# Shaping a minibinder against an Actinomycetota lipoprotein antigen

Let us begin with the surface the binder covered: a set of β-strands and neighbouring loops on a lipoprotein antigen from Actinomycetota. The binder had 69 residues in three helices, and its first helix lay against those strands. All structures and outcomes here were model predictions, so experiments might show different effects on binding.

The target: MNIRIVLLAAASAAALTACGSQEPALGTRTAQVSVNGQQTAKIPVECSQAGWTWLISDFGEKTPGFSASVSTGDNVAAHSVEIRDLEGFTGAFWEGTVGDGKAVINDSIIKITGTAKGSFADNPTEAAEAKYEITTTC

The starting binder: DNVNDNYKMIRIILAYYRYLALKAPNPGAYKIYEEYEEKLKEAFKKGDLEELLRLAEEFIEAMRKELAQ

A model of the two together, with the target as the first chain:
């Protein structure tokens, strides 16, 4: 797959929704992530909307952290998750490409669950997978 | 102008190719991943969208060539 096609599609989605950059609700939003049942402390996140897609990210934060994207329209679905050194795990879910994910949204609570592919810091060159769960109140 | 949104997508692409590099039979792909992950992070810190997109394209091409061996 050509990066230009992927980047253009992502950029087009973000650029087409001027209102999709609507400010999140006031106050600090947080998420909690579990990796194979080990739950993180609360992670500050930003939630932005581009059309039907919510982008959930710890913007500007380096490792550790995560990001995710979900759609909210007629079909609630998880599209991507990136995990960076949470409970020692670094890996990803990307719909149709690697890992898996499901999303549910009840009121303002978003829950994303699935399997990410990557590695653990204890064995950083060994490919591995982990179950993840992300909960946030966008 | 949309450096943050593009970088989020680039992080997913990086994570995918990182996983493929971990499965590769030799360390060449992982070395390419490490090099470009740092370059992309620096371009993001500068807010340089043009550089960011250029480096992402180079990364994918380099990874495709390396992984096709």
């Amino acid at each position: 797959m050509n990066i230009r096609i992927v980047l253009l599609a992502a950029a087009s989605a973000a650029a087409l929704t001027a209102c999709g950059s609507q400010e999140p609700a006031l106050g600090t939003r947080t998420a909690q992530v579990s990796v194979n049942g080990q739950q993180t402390a609360k992670i500050p996140v930003e939630c932005s909307q581009a059309g039907w897609t919510w982008l959930i990210s710890d913007f500007g934060e380096k490792t550790p952290g995560f990001s995710a994207s979900v759609s909210t329209g007629d079909n609630v679905a998880a599209h991507s998750v990136e995990i960076r050194d949470l409970e020692g795990f670094t890996g990803a879910f990307w719909e149709g490409t690697v890992g898996d994910g499901k999303a549910v949204i009840n009121d303002s609570i978003i829950k994303i669950t699935g399997t990410a592919k990557g590695s653990f810091a204890d064995n950083p060159t060994e490919a591995a997978e982990a179950k993840y769960e992300i909960t946030t109140t966008c | 102008d949309n450096v943050n949104d593009n970088y989020k997508m680039i992080r997913i692409i990086l994570a995918y190719y990182r996983y493929l590099a971990l499965k590769a039979p030799n360390p060449g792909a992982y070395k390419i991943y490490e090099e470009y992950e740092e370059k992309l992070k620096e371009a993001f810190k500068k807010g340089d969208l043009e550089e960011l997109l250029r480096l992402a394209e180079e990364f994918i091409e380099a990874m495709r060539k390396e992984l096709a061996q």

Each variant was made from the best design up to that point, which I will call the working design, and was compared with it.

## 1. I60D

I60D underperformed the starting design in silico by a wide margin. On binder helix 3, I60 had rested against target I3, and with aspartate there was no reliable binding pose. A charge was probably a poor partner for that hydrophobic side chain.

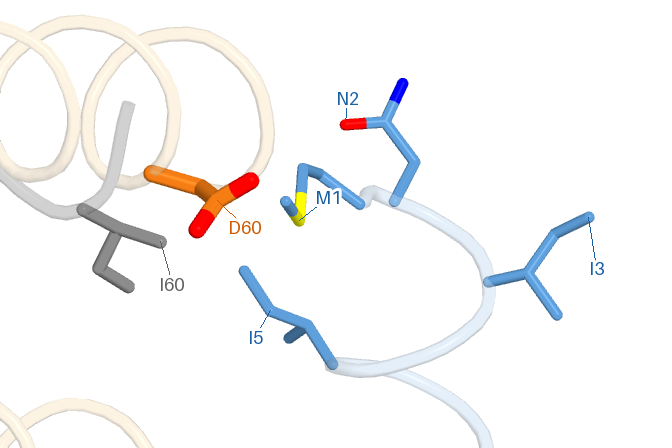
I60D near target M1, N2, I3 and I5, with the old side chain gray, the new one orange and target residues blue. Dashes in these pictures mark polar contacts in a single prediction; the text follows the consensus of the predictions, so the two can differ.

## 2. K41Y

K41Y far outperformed the starting design in silico. The lysine, on helix 2, had made no steady contact, whereas tyrosine packed against target K62, and binder E37 and E38 gained salt bridges to that same loop residue. Plausibly, the mutation both removed a repelling positive charge and offered K62 a ring to lie on. This became the working design.

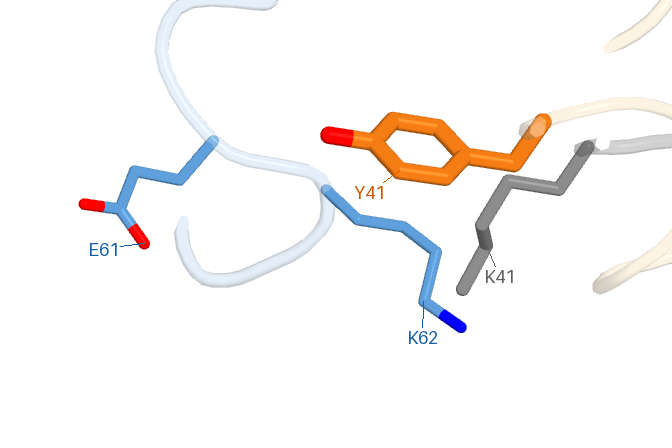
K41Y beside target E61 and K62.

## 3. R11K

With R11K, the binder underperformed badly in silico. On helix 1, R11 had touched target F59 and formed a salt bridge with target E82, despite the target's positive R84 nearby. Lysine kept the charge but gave no dependable pose, suggesting that charge alone was not enough.

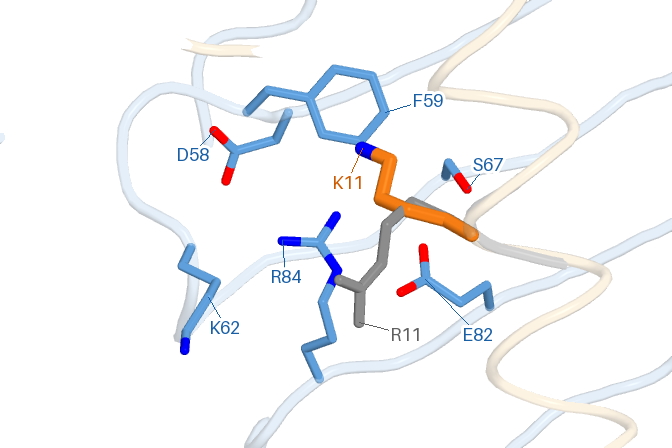
R11K laid onto the earlier pose, near target F59, E82 and R84.

## 4. R11S

R11S also fell far short of the working design in silico. Serine offered neither the reach nor the charge for a salt bridge to target E82, which may be why the binder's placement became uncertain.

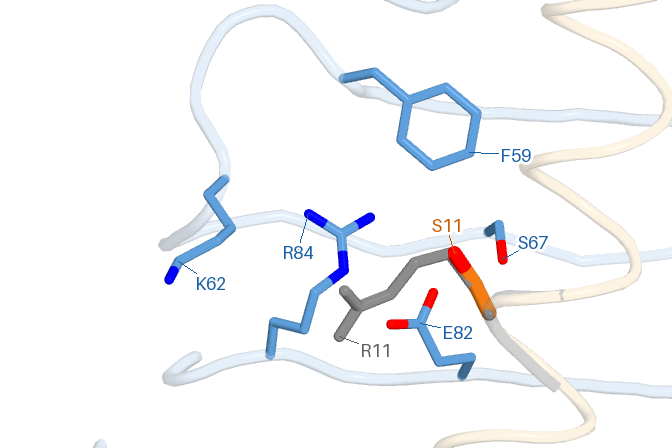
R11S superimposed on the earlier pose, with target F59, E82 and R84.

## 5. R11H

Next came R11H, which underperformed heavily in silico. Histidine hydrogen-bonded to target E82 and lay against both it and R84, but the salt bridge and the contact with target F59 were gone. A shorter, mostly neutral ring apparently could not stand in for arginine.

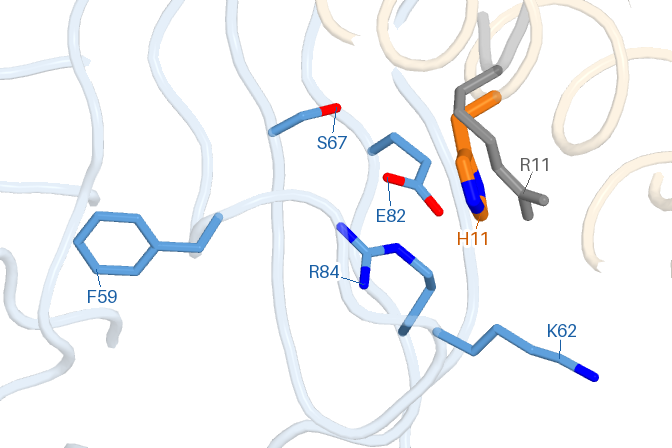
R11H among target F59, E82 and R84.

## 6. E38R

The E38R variant underperformed sharply in silico. On helix 2, E38 had formed a salt bridge with target K62, and after the charge reversal no convincing complex emerged. Repulsion between arginine and that lysine was a likely cause.

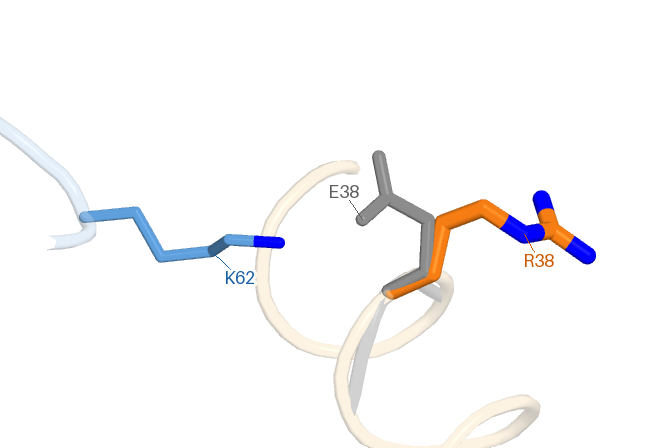
E38R laid onto the earlier pose, beside target K62.

## 7. Y7T

For Y7T, the result was a large underperformance in silico. The tyrosine, on helix 1, had leaned on target F59, while threonine left the pose unresolved. Its small side chain presumably could not replace the contact between two aromatic residues.

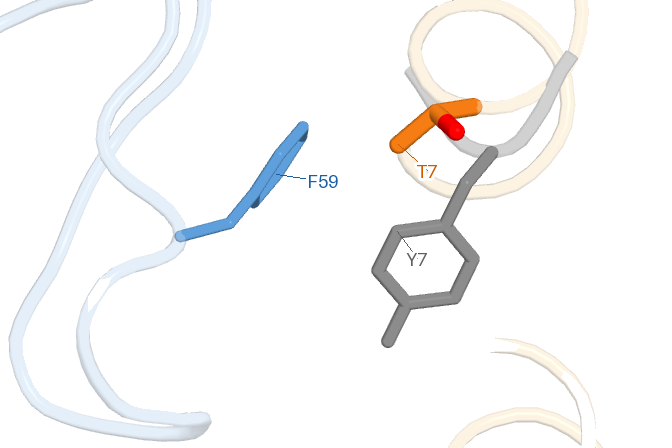
Y7T overlaid on the earlier pose, next to target F59.

## 8. R18T

R18T greatly underperformed the working design in silico. From helix 1, R18 had packed against target T90 and hydrogen-bonded to its backbone and to target S119. Threonine was probably too short to span that strand and loop, and the binder could not be placed with confidence.

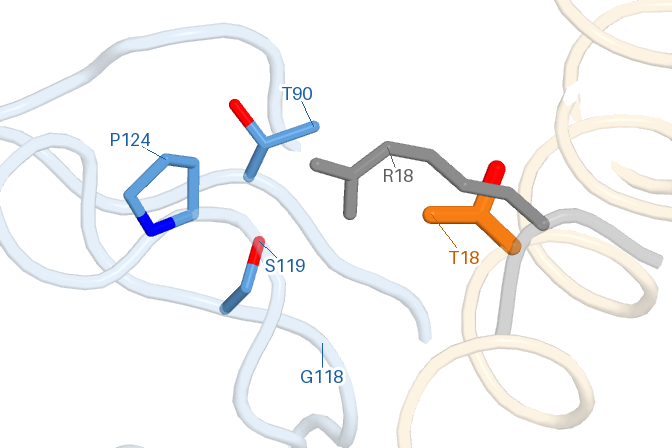
R18T laid onto the earlier pose, near target T90, G118, S119 and P124.

## 9. D5W

D5W outperformed the working design in silico. Near the start of helix 1, aspartate had hydrogen-bonded to target S48 and touched L55, whereas tryptophan spread over target S48, A50 and L55. The pose shifted: binder Y19 reached target A127 and binder Y41 reached target E61, while binder K8 lost its hydrogen bond to S48. Covering the strands with a broad ring seemed to outweigh the lost hydrogen bonds. The working design now carried D5W+K41Y.

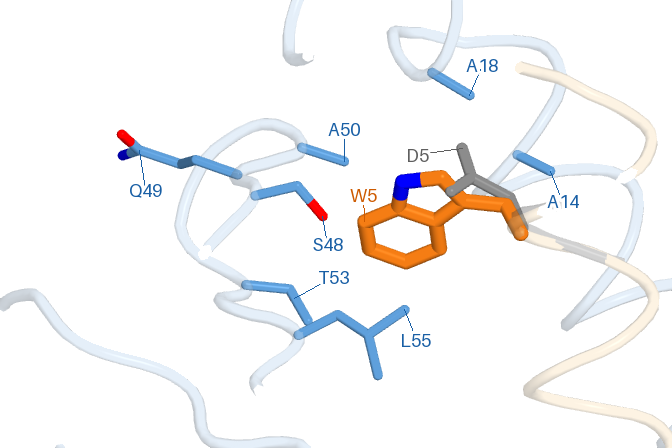
D5W with the old binder laid onto the new pose, near target S48, A50 and L55.

## 10. R18T

R18T, this time in the design containing W5, again underperformed severely in silico. Arginine had still touched target T90 and hydrogen-bonded to S119, and threonine again yielded no trustworthy pose. The new tryptophan evidently did not make those contacts dispensable.

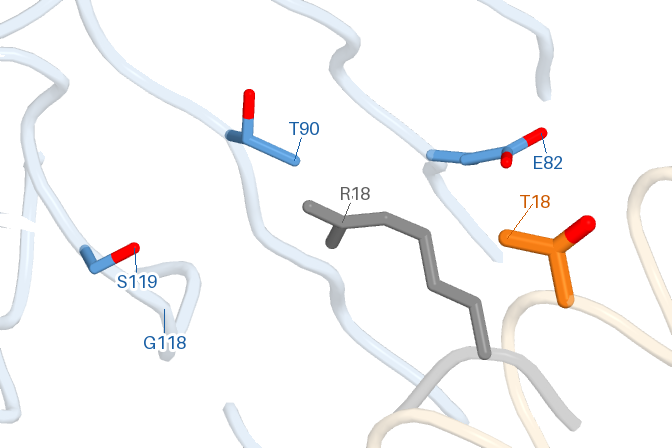
R18T with target E82, T90, G118 and S119.

## 11. E61D

E61D performed about level with the working design in silico. This was the binder's own E61, on helix 3, and neither it nor the shorter aspartate made lasting contact with the target. The mutation was not kept.

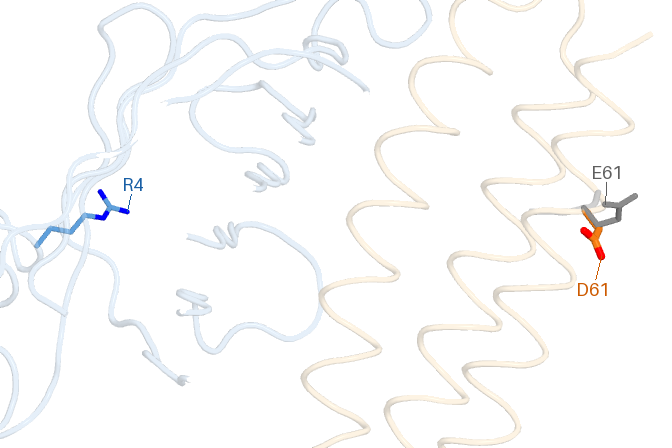
Binder mutation E61D, shown with target R4.

## 12. R11W

R11W underperformed by a long way in silico. In the current pose, R11 had lain against target E82 and hydrogen-bonded to the backbone of target E61, but tryptophan produced no well-defined complex. Together with lysine, serine and histidine, this pointed to a need for arginine's combination of length, charge and hydrogen-bond donors.

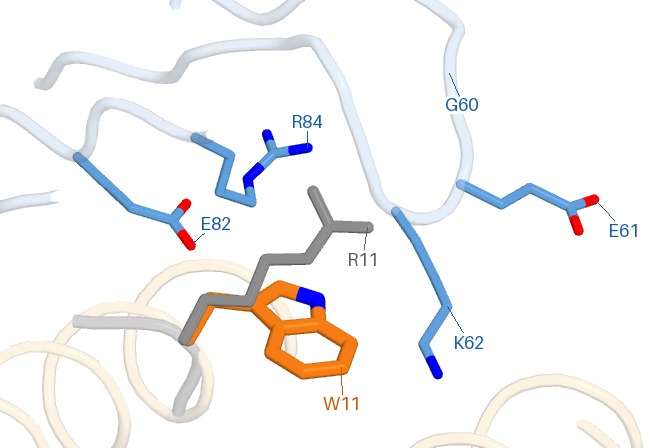
R11W placed on the earlier pose, near target E61, E82 and R84.

## 13. I12T

The I12T variant strongly underperformed in silico. In the middle of helix 1, I12 had nestled against target S80, E82 and W94, and threonine kept only S80. Both side chains are β-branched, so the cost probably came from losing hydrophobic bulk.

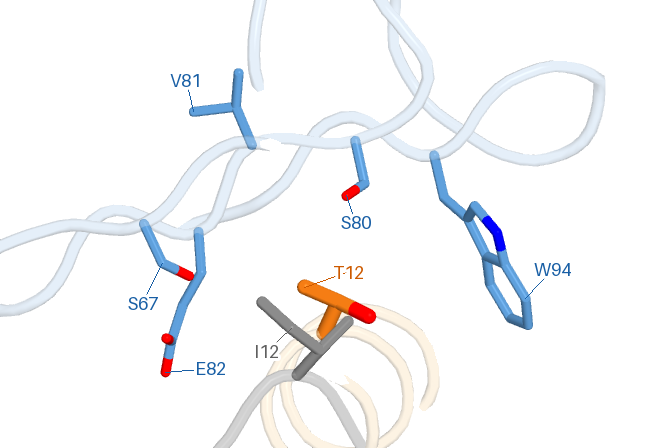
I12T facing target S80, E82 and W94.

## 14. N4V

N4V roughly matched the working design in silico. Early in helix 1, asparagine had only grazed target E46, and valine found no consistent partner. There seemed to be little to lose here, and N4 stayed.

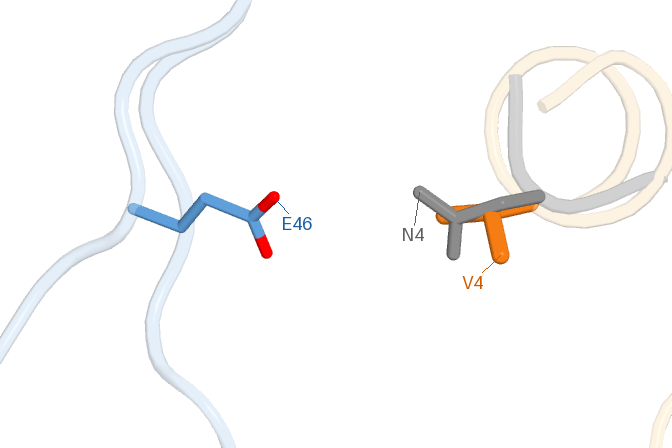
N4V near target E46.

## 15. I13F

With I13F, the design underperformed steeply in silico. Isoleucine, on helix 1, had contacted target W94, whereas phenylalanine met target V6 in a shifted pose. Binder W5 gained a hydrogen bond to target S48, and binder R11 gained a salt bridge to target D58 and a hydrogen bond to the G60 backbone. However, binder Y19, E37 and Y41 lost their respective contacts with target A127, K62 and E61. The larger ring may have fitted poorly beside W94 and displaced the binder.

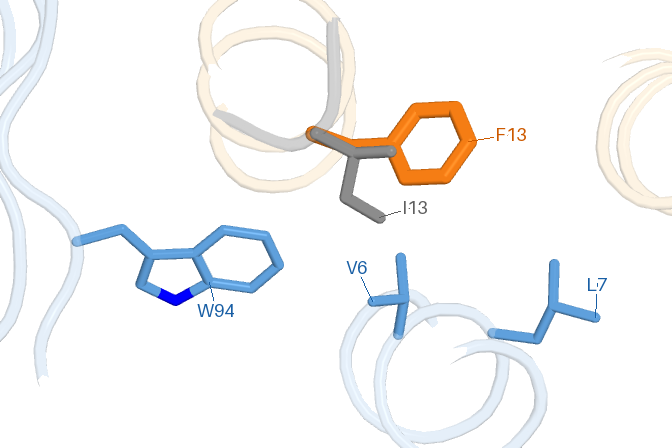
I13F with target V6, L7 and W94.

## 16. I12P

I12P underperformed the working design in silico. Proline kept the contact with target S80 but lost E82 and W94, and as the pose moved, binder M9 met target S69. Lost packing was again a likely cause, perhaps with some helix distortion. The contacts did not clearly explain why proline cost less than threonine.

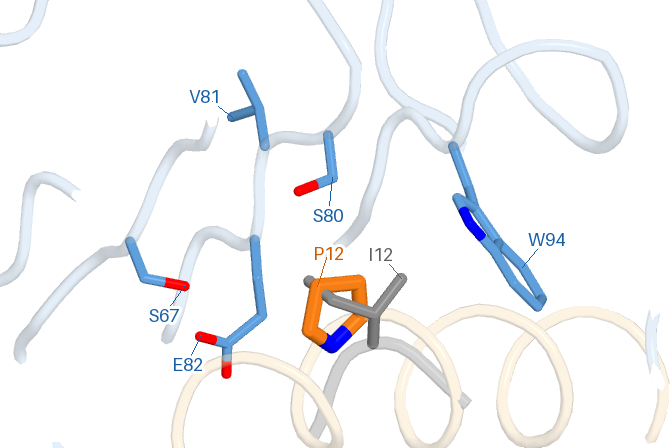
I12P opposite target S80, E82 and W94.

## 17. I12E

I12E underperformed drastically in silico, and no credible pose was found. Where isoleucine had covered target S80, E82 and W94, glutamate would probably have buried a negative charge beside the acidic E82.

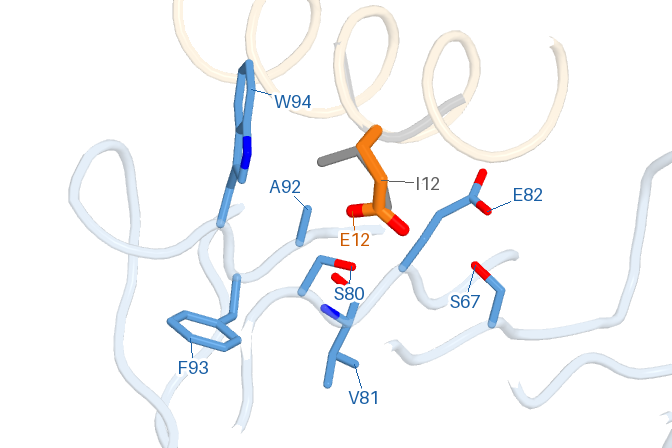
I12E laid onto the earlier pose, near target S80, E82 and W94.

## 18. L22M

In the case of L22M, the binder underperformed in silico. Late in helix 1, leucine had touched target G118, T125 and A127. Methionine exchanged T125 for S119, and binder Y19 lost its contact with A127. The branched leucine may have fitted these loops better than a flexible chain did.

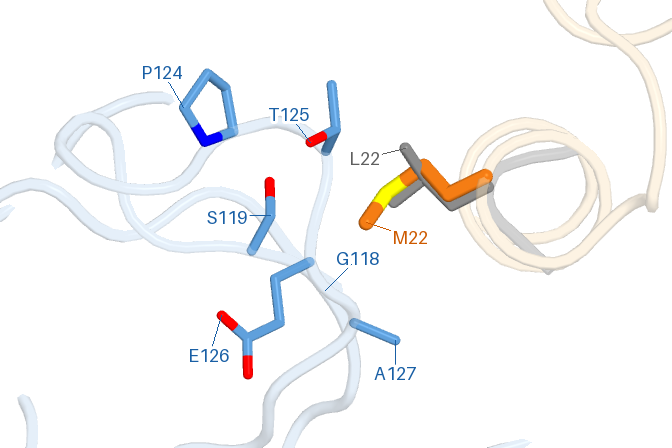
L22M among target G118, S119, T125 and A127.

## 19. P25K

P25K outperformed the working design in silico. Proline, in a binder loop, had had no regular partner on the target, while lysine formed a salt bridge with target E126. Pairing with that acidic loop residue likely accounted for the gain, and the mutation was kept.

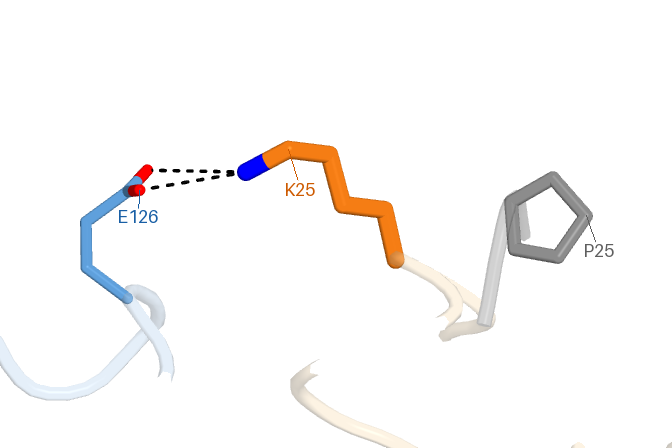
P25K beside target E126.

## The overall design and the target's preferences

The best design carried D5W+P25K+K41Y. It far outperformed the start in silico, and its interface was predicted with confidence.

Its sequence: DNVNWNYKMIRIILAYYRYLALKAKNPGAYKIYEEYEEKLYEAFKKGDLEELLRLAEEFIEAMRKELAQ

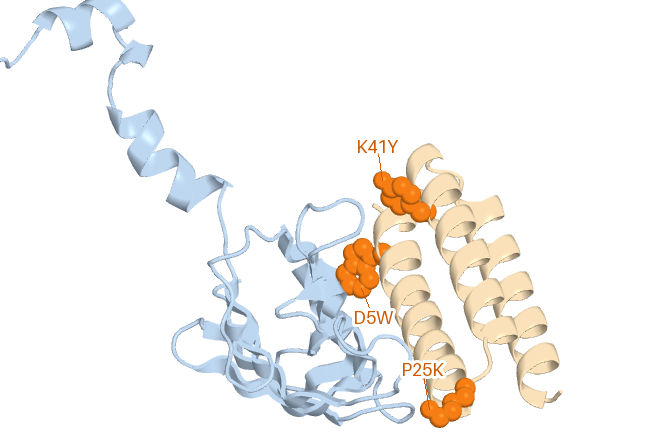
The whole final complex, with the target pale blue, the binder pale orange and the side chains of D5W+P25K+K41Y as orange spheres.

So what did this target want from a binder? At the centre, the predictions favored isoleucines at binder positions 12 and 13, against target W94. On either side they favored arginines, with R11 paired to target E82 and R18 reaching target T90 and S119. Binder Y16 and Y19 also packed around target V98, although neither was varied.

Farther out, the predictions favored a broad aromatic at position 5, over the strands bearing target S48 and L55, along with leucine at 22 against the target's loops and a positive charge at 25 facing target E126. On helix 2, they favored tyrosine at 41 and acidic residues at 37 and 38 around target K62, though 37 was never mutated. Binder positions 4 and 61 each tolerated the one substitution tried.

For predicted binding, the things to avoid were replacing either arginine, even with lysine at 11, putting a polar residue or proline at 12, enlarging 13 to phenylalanine, and facing target K62 with a positive charge. Threonine at 7 and aspartate at 60 were also strongly disfavored when tested, although neither position made a steady contact in the final model.